The target was the antitoxin Xre/MbcA/ParS-like toxin-binding domain-containing protein from Pseudomonadota.

Target sequence: MTKKSELELRIDELQILAIETFGTKTMADAWLHKENFALGATPISMAESESSLEEVKKVLSAISYGGVV

Starting antibody Fv, numbered sequentially along each chain: VH: EVQLVQSGAEVKKPGASVKVSCKASGYTDEVHWDHWVRQAPGQGLEWIGGISAFRGITKYRQKFQGRVTMTADTSTSTVYMELSSLRSEDTAVYYCARHIIYDEDGNIRSGLTVWGQGTLVTVSS VL: DVQVTQSPSSLSASVGDRVTITCRSSQSLLGVLGTNSLSWYLHKPGKAPQLLIYEASNRASGVPDRFSGSGSGTDFTLTISSLQPEDFATYYCMQDFDTPWTFGQGTKVEIK

A model of the two together, with the target as the first chain:
């Protein structure tokens, strides 16, 4: 088993949360790699730190809240 | 180790509604979506929709939009599918199935790994 | 909507035979990270479907290694290298690239 870096762990967490939000890996991966106007960056690049990761989590939470049936 | 147990068979008349439950048993820290898939007699499998209980998000196949409602009770680890305005064509076995996004081995995965036993819904006059 | 079409609709085979089933998608299922959103299921009457292959080529836990998946983009194959008595069933591919998720029409594998 290869030990994952802190960056790799944050990327995994972000991918898990995005898949949970969008319902498919394809949509999640596409969203993570596309420049996001609200963030001013690609969401995946914001896994570089805990503080920027928290910003992405807030955007995902907002998508979840606004999309609730 | 997660098991999905569904409610029992239902017989309904056209125009009625049916609500099928799907209870998860077995402890896990897995992140997931729950989906509903049906099979009418002599037909293949048809995806109806899915729900993320933790996010409160649903997705429905368009042909069921307006007739299907999926809900969850997180305190009982149970998801529900309600289908209204039933027709004879809705006679089918209804399955719940779980997409486990992040498994116990630490892997991000796809596919419907856990399935309930199925619930026969018969719509007849 | 993304459609997937299986071939053949049915086949007859004997224990020990090598069986191949194909699944063709109306559009590419290849995601931005290079994974294909295609899975294979086994279904017997009176039982729940069982996941065999996910992401085109990965065997699900507990699935015998006689089952293998291959392909990319629009064309995918499920191979059973040596059929066993328990393998007589209907097989489905499913795309989870985009909602609505769609299944192939099924391939019934029957004993010859």
């Amino acid at each position: 088993m290869t030990k994952k870096s802190e960056l790799e762990l944050r990327i995994d967490e972000l991918q898990i949360l995005a898949i949970e939000t969008f319902g498919t890996k394809t949509m999640a991966d596409a969203w993570l790699h596309k420049e996001n106007f609200a963030l001013g960056a690609t969401p995946i690049s914001m896994a570089e730190s805990e503080s920027s990761l928290e910003e992405v989590k807030k955007v995902l939470s907002a998508i979840s809240y606004g999309g609730v049936v | 180790e997660v098991q999905l147990v569904q409610s029992g068979a239902e017989v309904k008349k056209p125009g009625a509604s049916v609500k099928v439950s799907c209870k998860a048993s077995g402890y896990t820290d897995e992140v997931h979506w729950d989906h509903w898939v049906r099979q009418a007699p002599g037909q293949g499998l048809e995806w109806i929709g899915g729900i993320s209980a933790f996010r409160g998000i649903t997705k429905y196949r368009q042909k069921f939009q307006g007739r299907v409602t999926m809900t969850a009770d997180t305190s009982t680890s149970t998801v529900y599918m309600e289908l209204s305005s039933l027709r004879s064509e809705d006679t089918a076995v209804y399955y719940c199935a779980r997409h486990i996004i992040y498994d116990e081995d630490g892997n991000i995965r796809s596919g419907l790994t856990v399935w309930g036993q199925g619930t026969l819904v018969t719509v007849s006059s | 909507d993304v459609q997937v079409t299986q071939s053949p609709s049915s086949l007859s085979a004997s224990v020990g035979d090598r069986v191949t089933i194909t699944c063709r998608s109306s559009q590419s299922l290849l995601g931005v990270l290079g994974t294909n959103s295609l899975s294979w299921y086994l279904h017997k009457p009176g039982k729940a479907p069982q996941l065999l292959i996910y992401e085109a080529s990965n065997r699900a836990s507990g699935v015998p290694d006689r089952f293998s998946g291959s392909g990319s983009g629009t064309d995918f194959t499920l191979t059973i290298s040596s059929l066993q008595p328990e393998d007589f069933a209907t097989y489905y591919c499913m795309q989870d690239f985009d909602t609505p998720w769609t299944f192939g029409q099924g391939t019934k594998v029957e004993i010859k």

All structures and effects on binding described here came from computational prediction, not from experiment.

## Round 1: heavy-chain 108

Replacing heavy-chain Ile108 with Leu sharply decreased predicted affinity relative to the starting design, which remained the running best. Isoleucine had rested against the target's helical Asp12, Gln15 and Ile16, whereas the variant could not be placed reliably. Since the two side chains are isomers, shape probably mattered more than hydrophobicity alone.

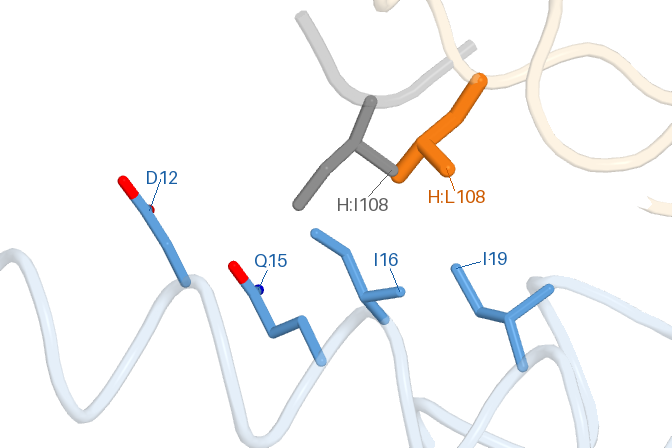
Heavy-chain Ile108 (gray) to Leu (orange), with target Asp12, Gln15, Ile16 and Ile19 in blue. In every panel, a dashed line is a polar contact in that particular model; the text follows the consensus of the predictions, so the two can differ.

## Round 2: heavy-chain 52, light-chain 35

Heavy-chain Ser52 to Asp, together with light-chain Thr35 to Val, made the modelled interaction much weaker. The original residues had only grazed target Glu20 and Lys25, respectively, and the new binding geometry was uncertain. Aspartate may have repelled Glu20, but neither replacement was tested alone.

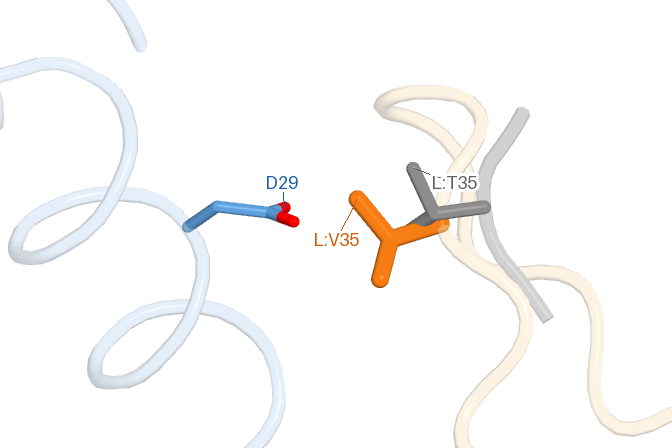
Light-chain Thr35 to Val near target Asp29, with the old binder overlaid on the new pose.

## Round 3: heavy-chain 59

Heavy-chain Lys59 to Val was predicted to destabilize the complex greatly. Lysine had donated a hydrogen bond to the backbone of target Phe22. Valine's short, nonpolar side chain cannot do this, which may explain why no dependable pose emerged.

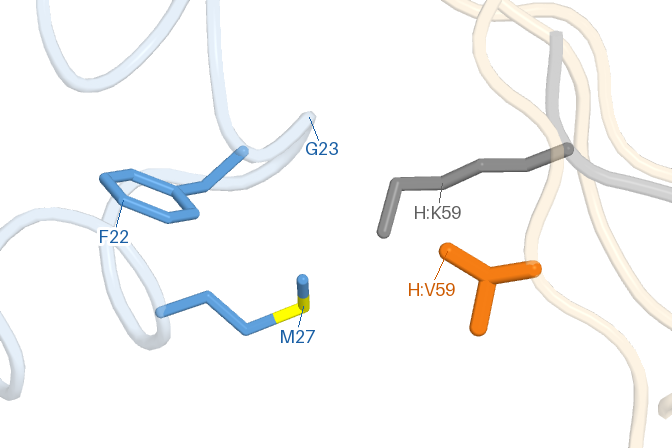
Heavy-chain Lys59 to Val, with target Phe22, Gly23 and Met27.

## Round 4: heavy-chain 59, light-chain 98

With heavy-chain Lys59 to Tyr and light-chain Asp98 to Leu, the antibody was expected to be a weaker binder. This removed the lysine bonded to target Phe22 and an aspartate that brushed target Met27, leaving the pose in doubt. Tyrosine may have been a poor stand-in for the flexible amine, although leucine could also have contributed.

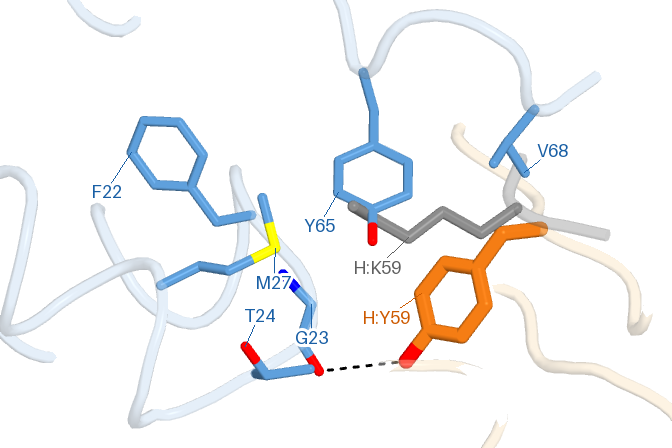
Heavy-chain Lys59 to Tyr, with target residues including Phe22, Met27 and Tyr65.

## Round 5: light-chain 99

Light-chain Thr99 to Leu increased predicted affinity, and the variant became the running best. Threonine had scarcely reached Thr24 in a target loop, whereas leucine packed against it, probably helped by its greater length. Elsewhere, the backbone of heavy-chain Gly106 gained a hydrogen bond to target Lys4, while heavy-chain Ile101 lost its packing against target Glu20.

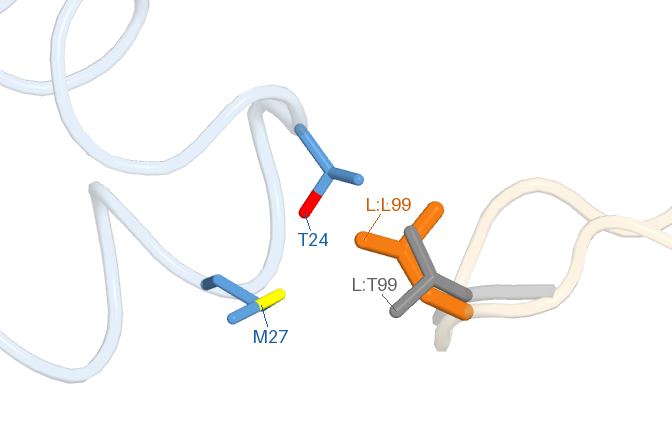
Light-chain Thr99 to Leu, with target Thr24 and Met27.

## Round 6: light-chain 99

Changing light-chain Leu99 to Ile weakened the modelled interaction, so leucine stayed. Packing against target Thr24 gave way to a glancing contact with target Met27. Isoleucine, like threonine, branches close to the backbone, suggesting that leucine's more distant branch point suited this site.

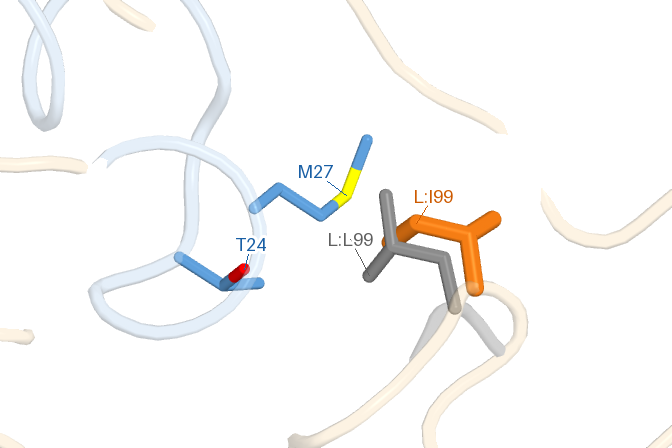
Light-chain Leu99 to Ile, with target Thr24 and Met27.

## Round 7: light-chain 33 and 96

Light-chain Leu33 to Arg and Asp96 to Leu together caused a large decrease in predicted affinity. Leu33 had lain against target Asp29 and His33, while Asp96 had skimmed target Thr24 and Thr26. The variant's placement was too uncertain to show which replacement did the damage.

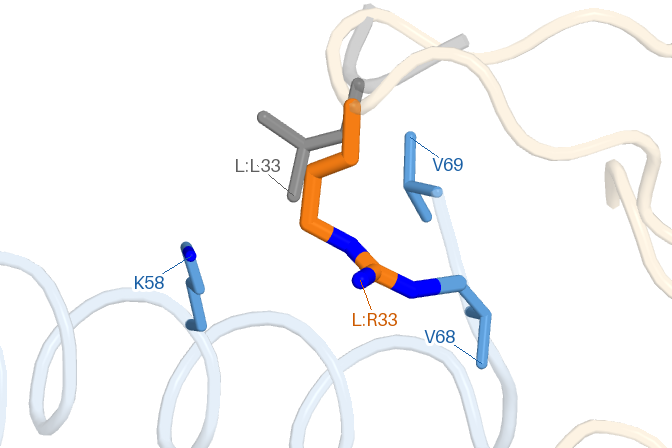
Light-chain Leu33 to Arg, with target Lys58, Val68 and Val69 and the old binder overlaid on the new pose.

## Round 8: heavy-chain 102

Heavy-chain Tyr102 to Gln was expected to give a much stronger binder and was carried forward. Tyrosine had packed against target Asp12 and Ile16, and glutamine kept only the Ile16 contact. A smaller, flexible amide may have been easier to accommodate beside the acidic Asp12, but the contacts did not explain so large a gain.

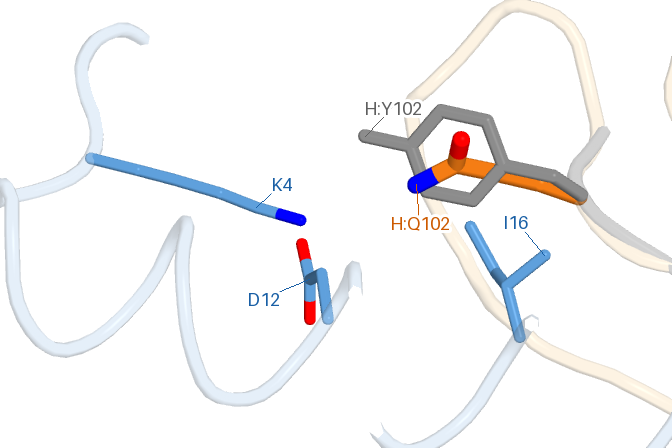
Heavy-chain Tyr102 to Gln, with target Lys4, Asp12 and Ile16.

## Round 9: heavy-chain 57 and 108

Combining heavy-chain Ile57 to Met with Ile108 to Asp was predicted to destabilize the complex severely. Position 57 kept its contact with target Ser64 but lost Thr21. Position 108 gave up its packing along target Asp12, Gln15 and Ile16, retaining only a light touch on Ile16. A carboxylate there plausibly both removed nonpolar surface and repelled Asp12, though its share of the loss was not isolated.

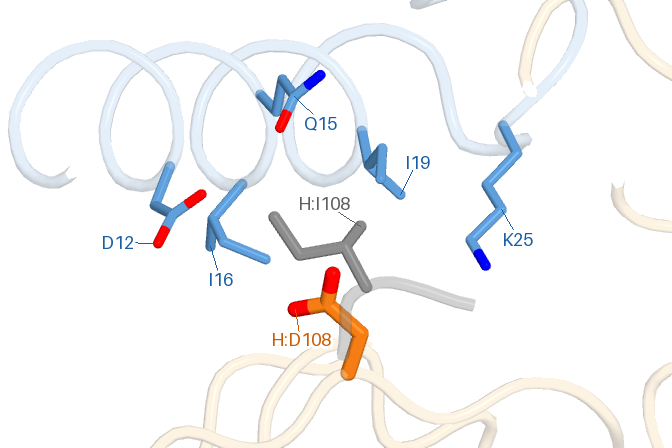
Heavy-chain Ile108 to Asp, with target Asp12, Gln15, Ile16, Ile19 and Lys25.

## Round 10: heavy-chain 106 and 108

Heavy-chain Gly106 to Asn, paired with Ile108 to Asn, left the modelled interaction far weaker. Neither asparagine held a lasting contact, so the backbone hydrogen bond to target Lys4 and the packing along the target helix both disappeared. The antibody loop may have needed glycine's flexibility, isoleucine's nonpolar bulk, or both.

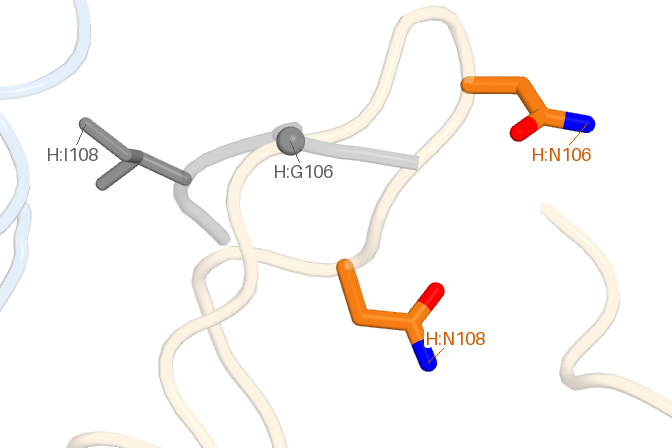
Heavy-chain Gly106 to Asn and Ile108 to Asn, with the old binder overlaid on the new pose and no target residue near enough to draw.

## Round 11: heavy-chain 109

When heavy-chain Arg109 was changed to Ile, predicted affinity decreased. Arginine had made marginal contact with target Lys25, and isoleucine made none that persisted. Light-chain Glu55 gained a salt bridge to that lysine, so the contacts offered no clear reason for the decline.

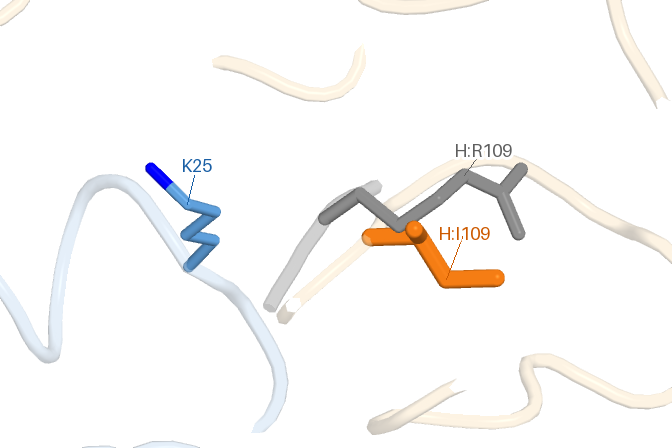
Heavy-chain Arg109 to Ile, with target Lys25.

## Round 12: heavy-chain 54, light-chain 101

Heavy-chain Phe54 to Arg and light-chain Trp101 to Leu were together predicted to stabilize the complex, and both entered the running best. Position 54 only grazed target Glu20 before and after, and position 101 stayed at the fringe of target Thr24.

The main changes lay elsewhere. Heavy-chain Gln102 gained a hydrogen bond to target Asp12, and heavy-chain Lys59 gained one to the backbone of target Thr21. Heavy-chain Ile57 exchanged target Thr21 for Tyr65, while heavy-chain Trp33 lost its bond to the backbone of target Glu20. The benefit therefore seemed indirect and could not be assigned to either replacement.

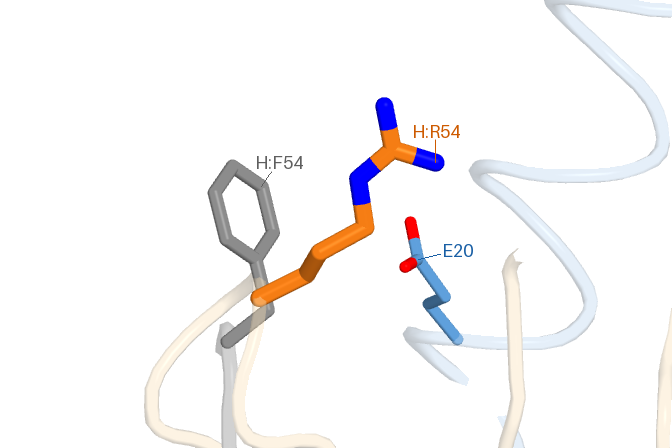
Heavy-chain Phe54 to Arg, with target Glu20.

## Round 13: heavy-chain 108, light-chain 33

Heavy-chain Ile108 to Phe with light-chain Leu33 to Glu left predicted affinity about the same, and neither was kept. Phenylalanine preserved isoleucine's contacts and added target Ile19. Glutamate retained the packing against target Asp29 and His33 and formed a hydrogen bond to the histidine. Loss of the bond between heavy-chain Gly106 and target Lys4 may have offset these additions.

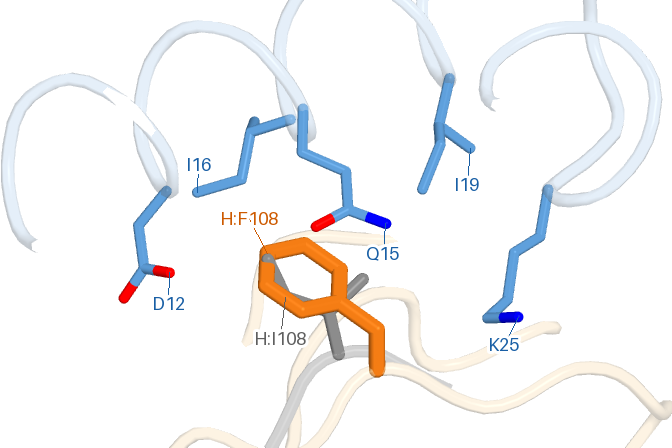
Heavy-chain Ile108 to Phe, with target Asp12, Gln15, Ile16, Ile19 and Lys25.

## Round 14: heavy-chain 54 and 57

After heavy-chain Arg54 to Lys and Ile57 to Val, the modelled interaction was essentially unchanged, and the running best stood. Lysine, like arginine, hardly reached target Glu20, while the shorter valine kept target Ser64 but lost Tyr65. Heavy-chain Lys59 also lost its bond to target Thr21. New hydrogen bonds from heavy-chain Arg55 to target Thr21 and the Leu60 backbone possibly compensated.

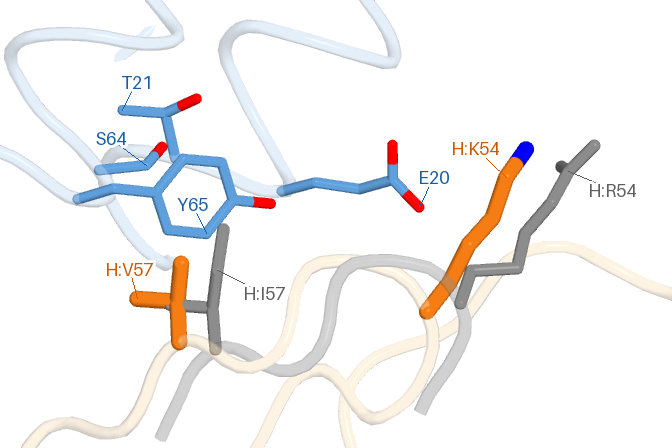
Heavy-chain Arg54 to Lys and Ile57 to Val, with target Glu20, Thr21, Ser64 and Tyr65.

## Round 15: heavy-chain 33, light-chain 31

The variant carrying heavy-chain Trp33 to Phe and light-chain Gly31 to Arg was expected to be a far weaker binder. Phenylalanine still covered target Glu20 and Gly23 but lacked the ring NH that had bonded to the backbone of target Ile19. Arginine packed against and hydrogen-bonded to target Thr26, which glycine had only brushed, yet it brought positive charge close to target Lys25. Either the lost bond or the repulsion could have been responsible.

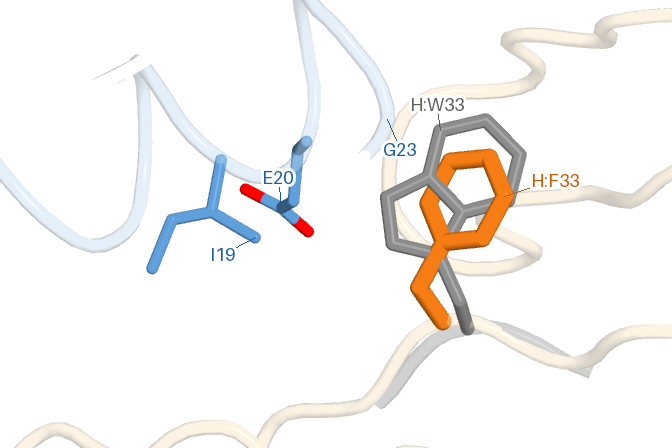
Heavy-chain Trp33 to Phe, with target Ile19, Glu20 and Gly23.

## Round 16: light-chain 97

Light-chain Phe97 to Leu made little difference to predicted affinity and was not retained. Packing against target Met27 was lost, but the residue still lay against target Thr26 and its backbone still bonded to target Thr24. The aromatic ring thus appeared dispensable.

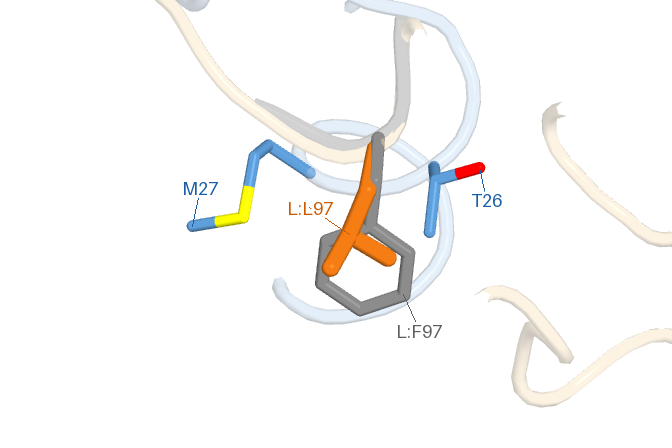
Light-chain Phe97 to Leu, with target Thr26 and Met27.

## Round 17: light-chain 35 and 37

Light-chain Thr35 to Arg with Ser37 to Lys was predicted to destabilize the complex greatly. Serine had hydrogen-bonded to target Thr26, and threonine had sat at the edge of target Lys25. Long, positive side chains may have crowded this region or repelled that lysine, but no trustworthy pose was available to check this.

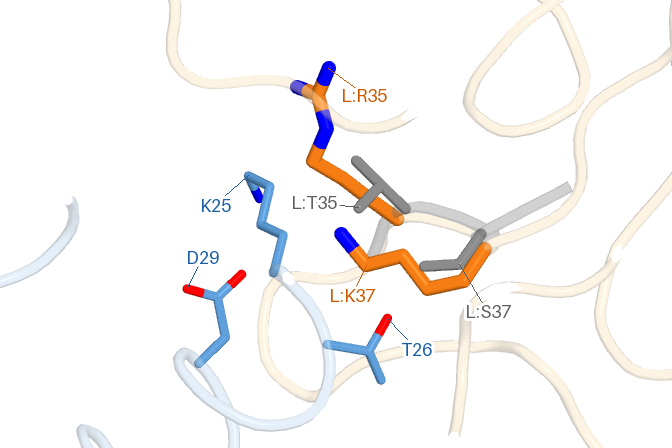
Light-chain Thr35 to Arg and Ser37 to Lys, with target Lys25, Thr26 and Asp29.

## What the predictions favored

The best design overall came from round 12 and was expected to be a much stronger binder than the start. It carried heavy-chain Phe54 to Arg and Tyr102 to Gln, with light-chain Thr99 to Leu and Trp101 to Leu.

Its sequence: VH: EVQLVQSGAEVKKPGASVKVSCKASGYTDEVHWDHWVRQAPGQGLEWIGGISARRGITKYRQKFQGRVTMTADTSTSTVYMELSSLRSEDTAVYYCARHIIQDEDGNIRSGLTVWGQGTLVTVSS VL: DVQVTQSPSSLSASVGDRVTITCRSSQSLLGVLGTNSLSWYLHKPGKAPQLLIYEASNRASGVPDRFSGSGSGTDFTLTISSLQPEDFATYYCMQDFDLPLTFGQGTKVEIK

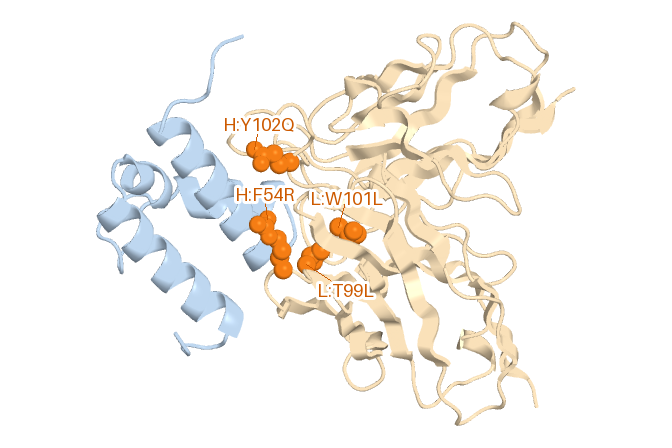
The final complex, with the target pale blue, the binder pale orange and side chains that differ from the start as orange spheres.

Along the target helix from Asp12 to Phe22, the predictions favored well-fitted packing surrounded by hydrogen bonds. Heavy-chain position 108 suited isoleucine, with phenylalanine tolerated in a paired replacement, and position 102 suited glutamine over tyrosine. Heavy-chain Trp33 and Lys59 supplied donors to the target backbone, and heavy-chain Gly106 bonded to target Lys4. Heavy-chain Arg55, never varied, formed a salt bridge with target Glu20, while heavy-chain Ile57 covered target Ser64 and Tyr65.

From target Thr24 to His33, the favored light-chain residues were leucine at 99, phenylalanine or leucine at 97 and the small, polar Ser37, with Val32 and Leu33 lying along the helix.

The predictions disfavored leucine at heavy-chain 108, isoleucine at light-chain 99, and the tested replacements of heavy-chain Lys59 and Arg109. Less directly, paired replacements argued against polar residues at heavy-chain 108, losing the donor on heavy-chain Trp33, and adding like charges beside target Glu20 or Lys25.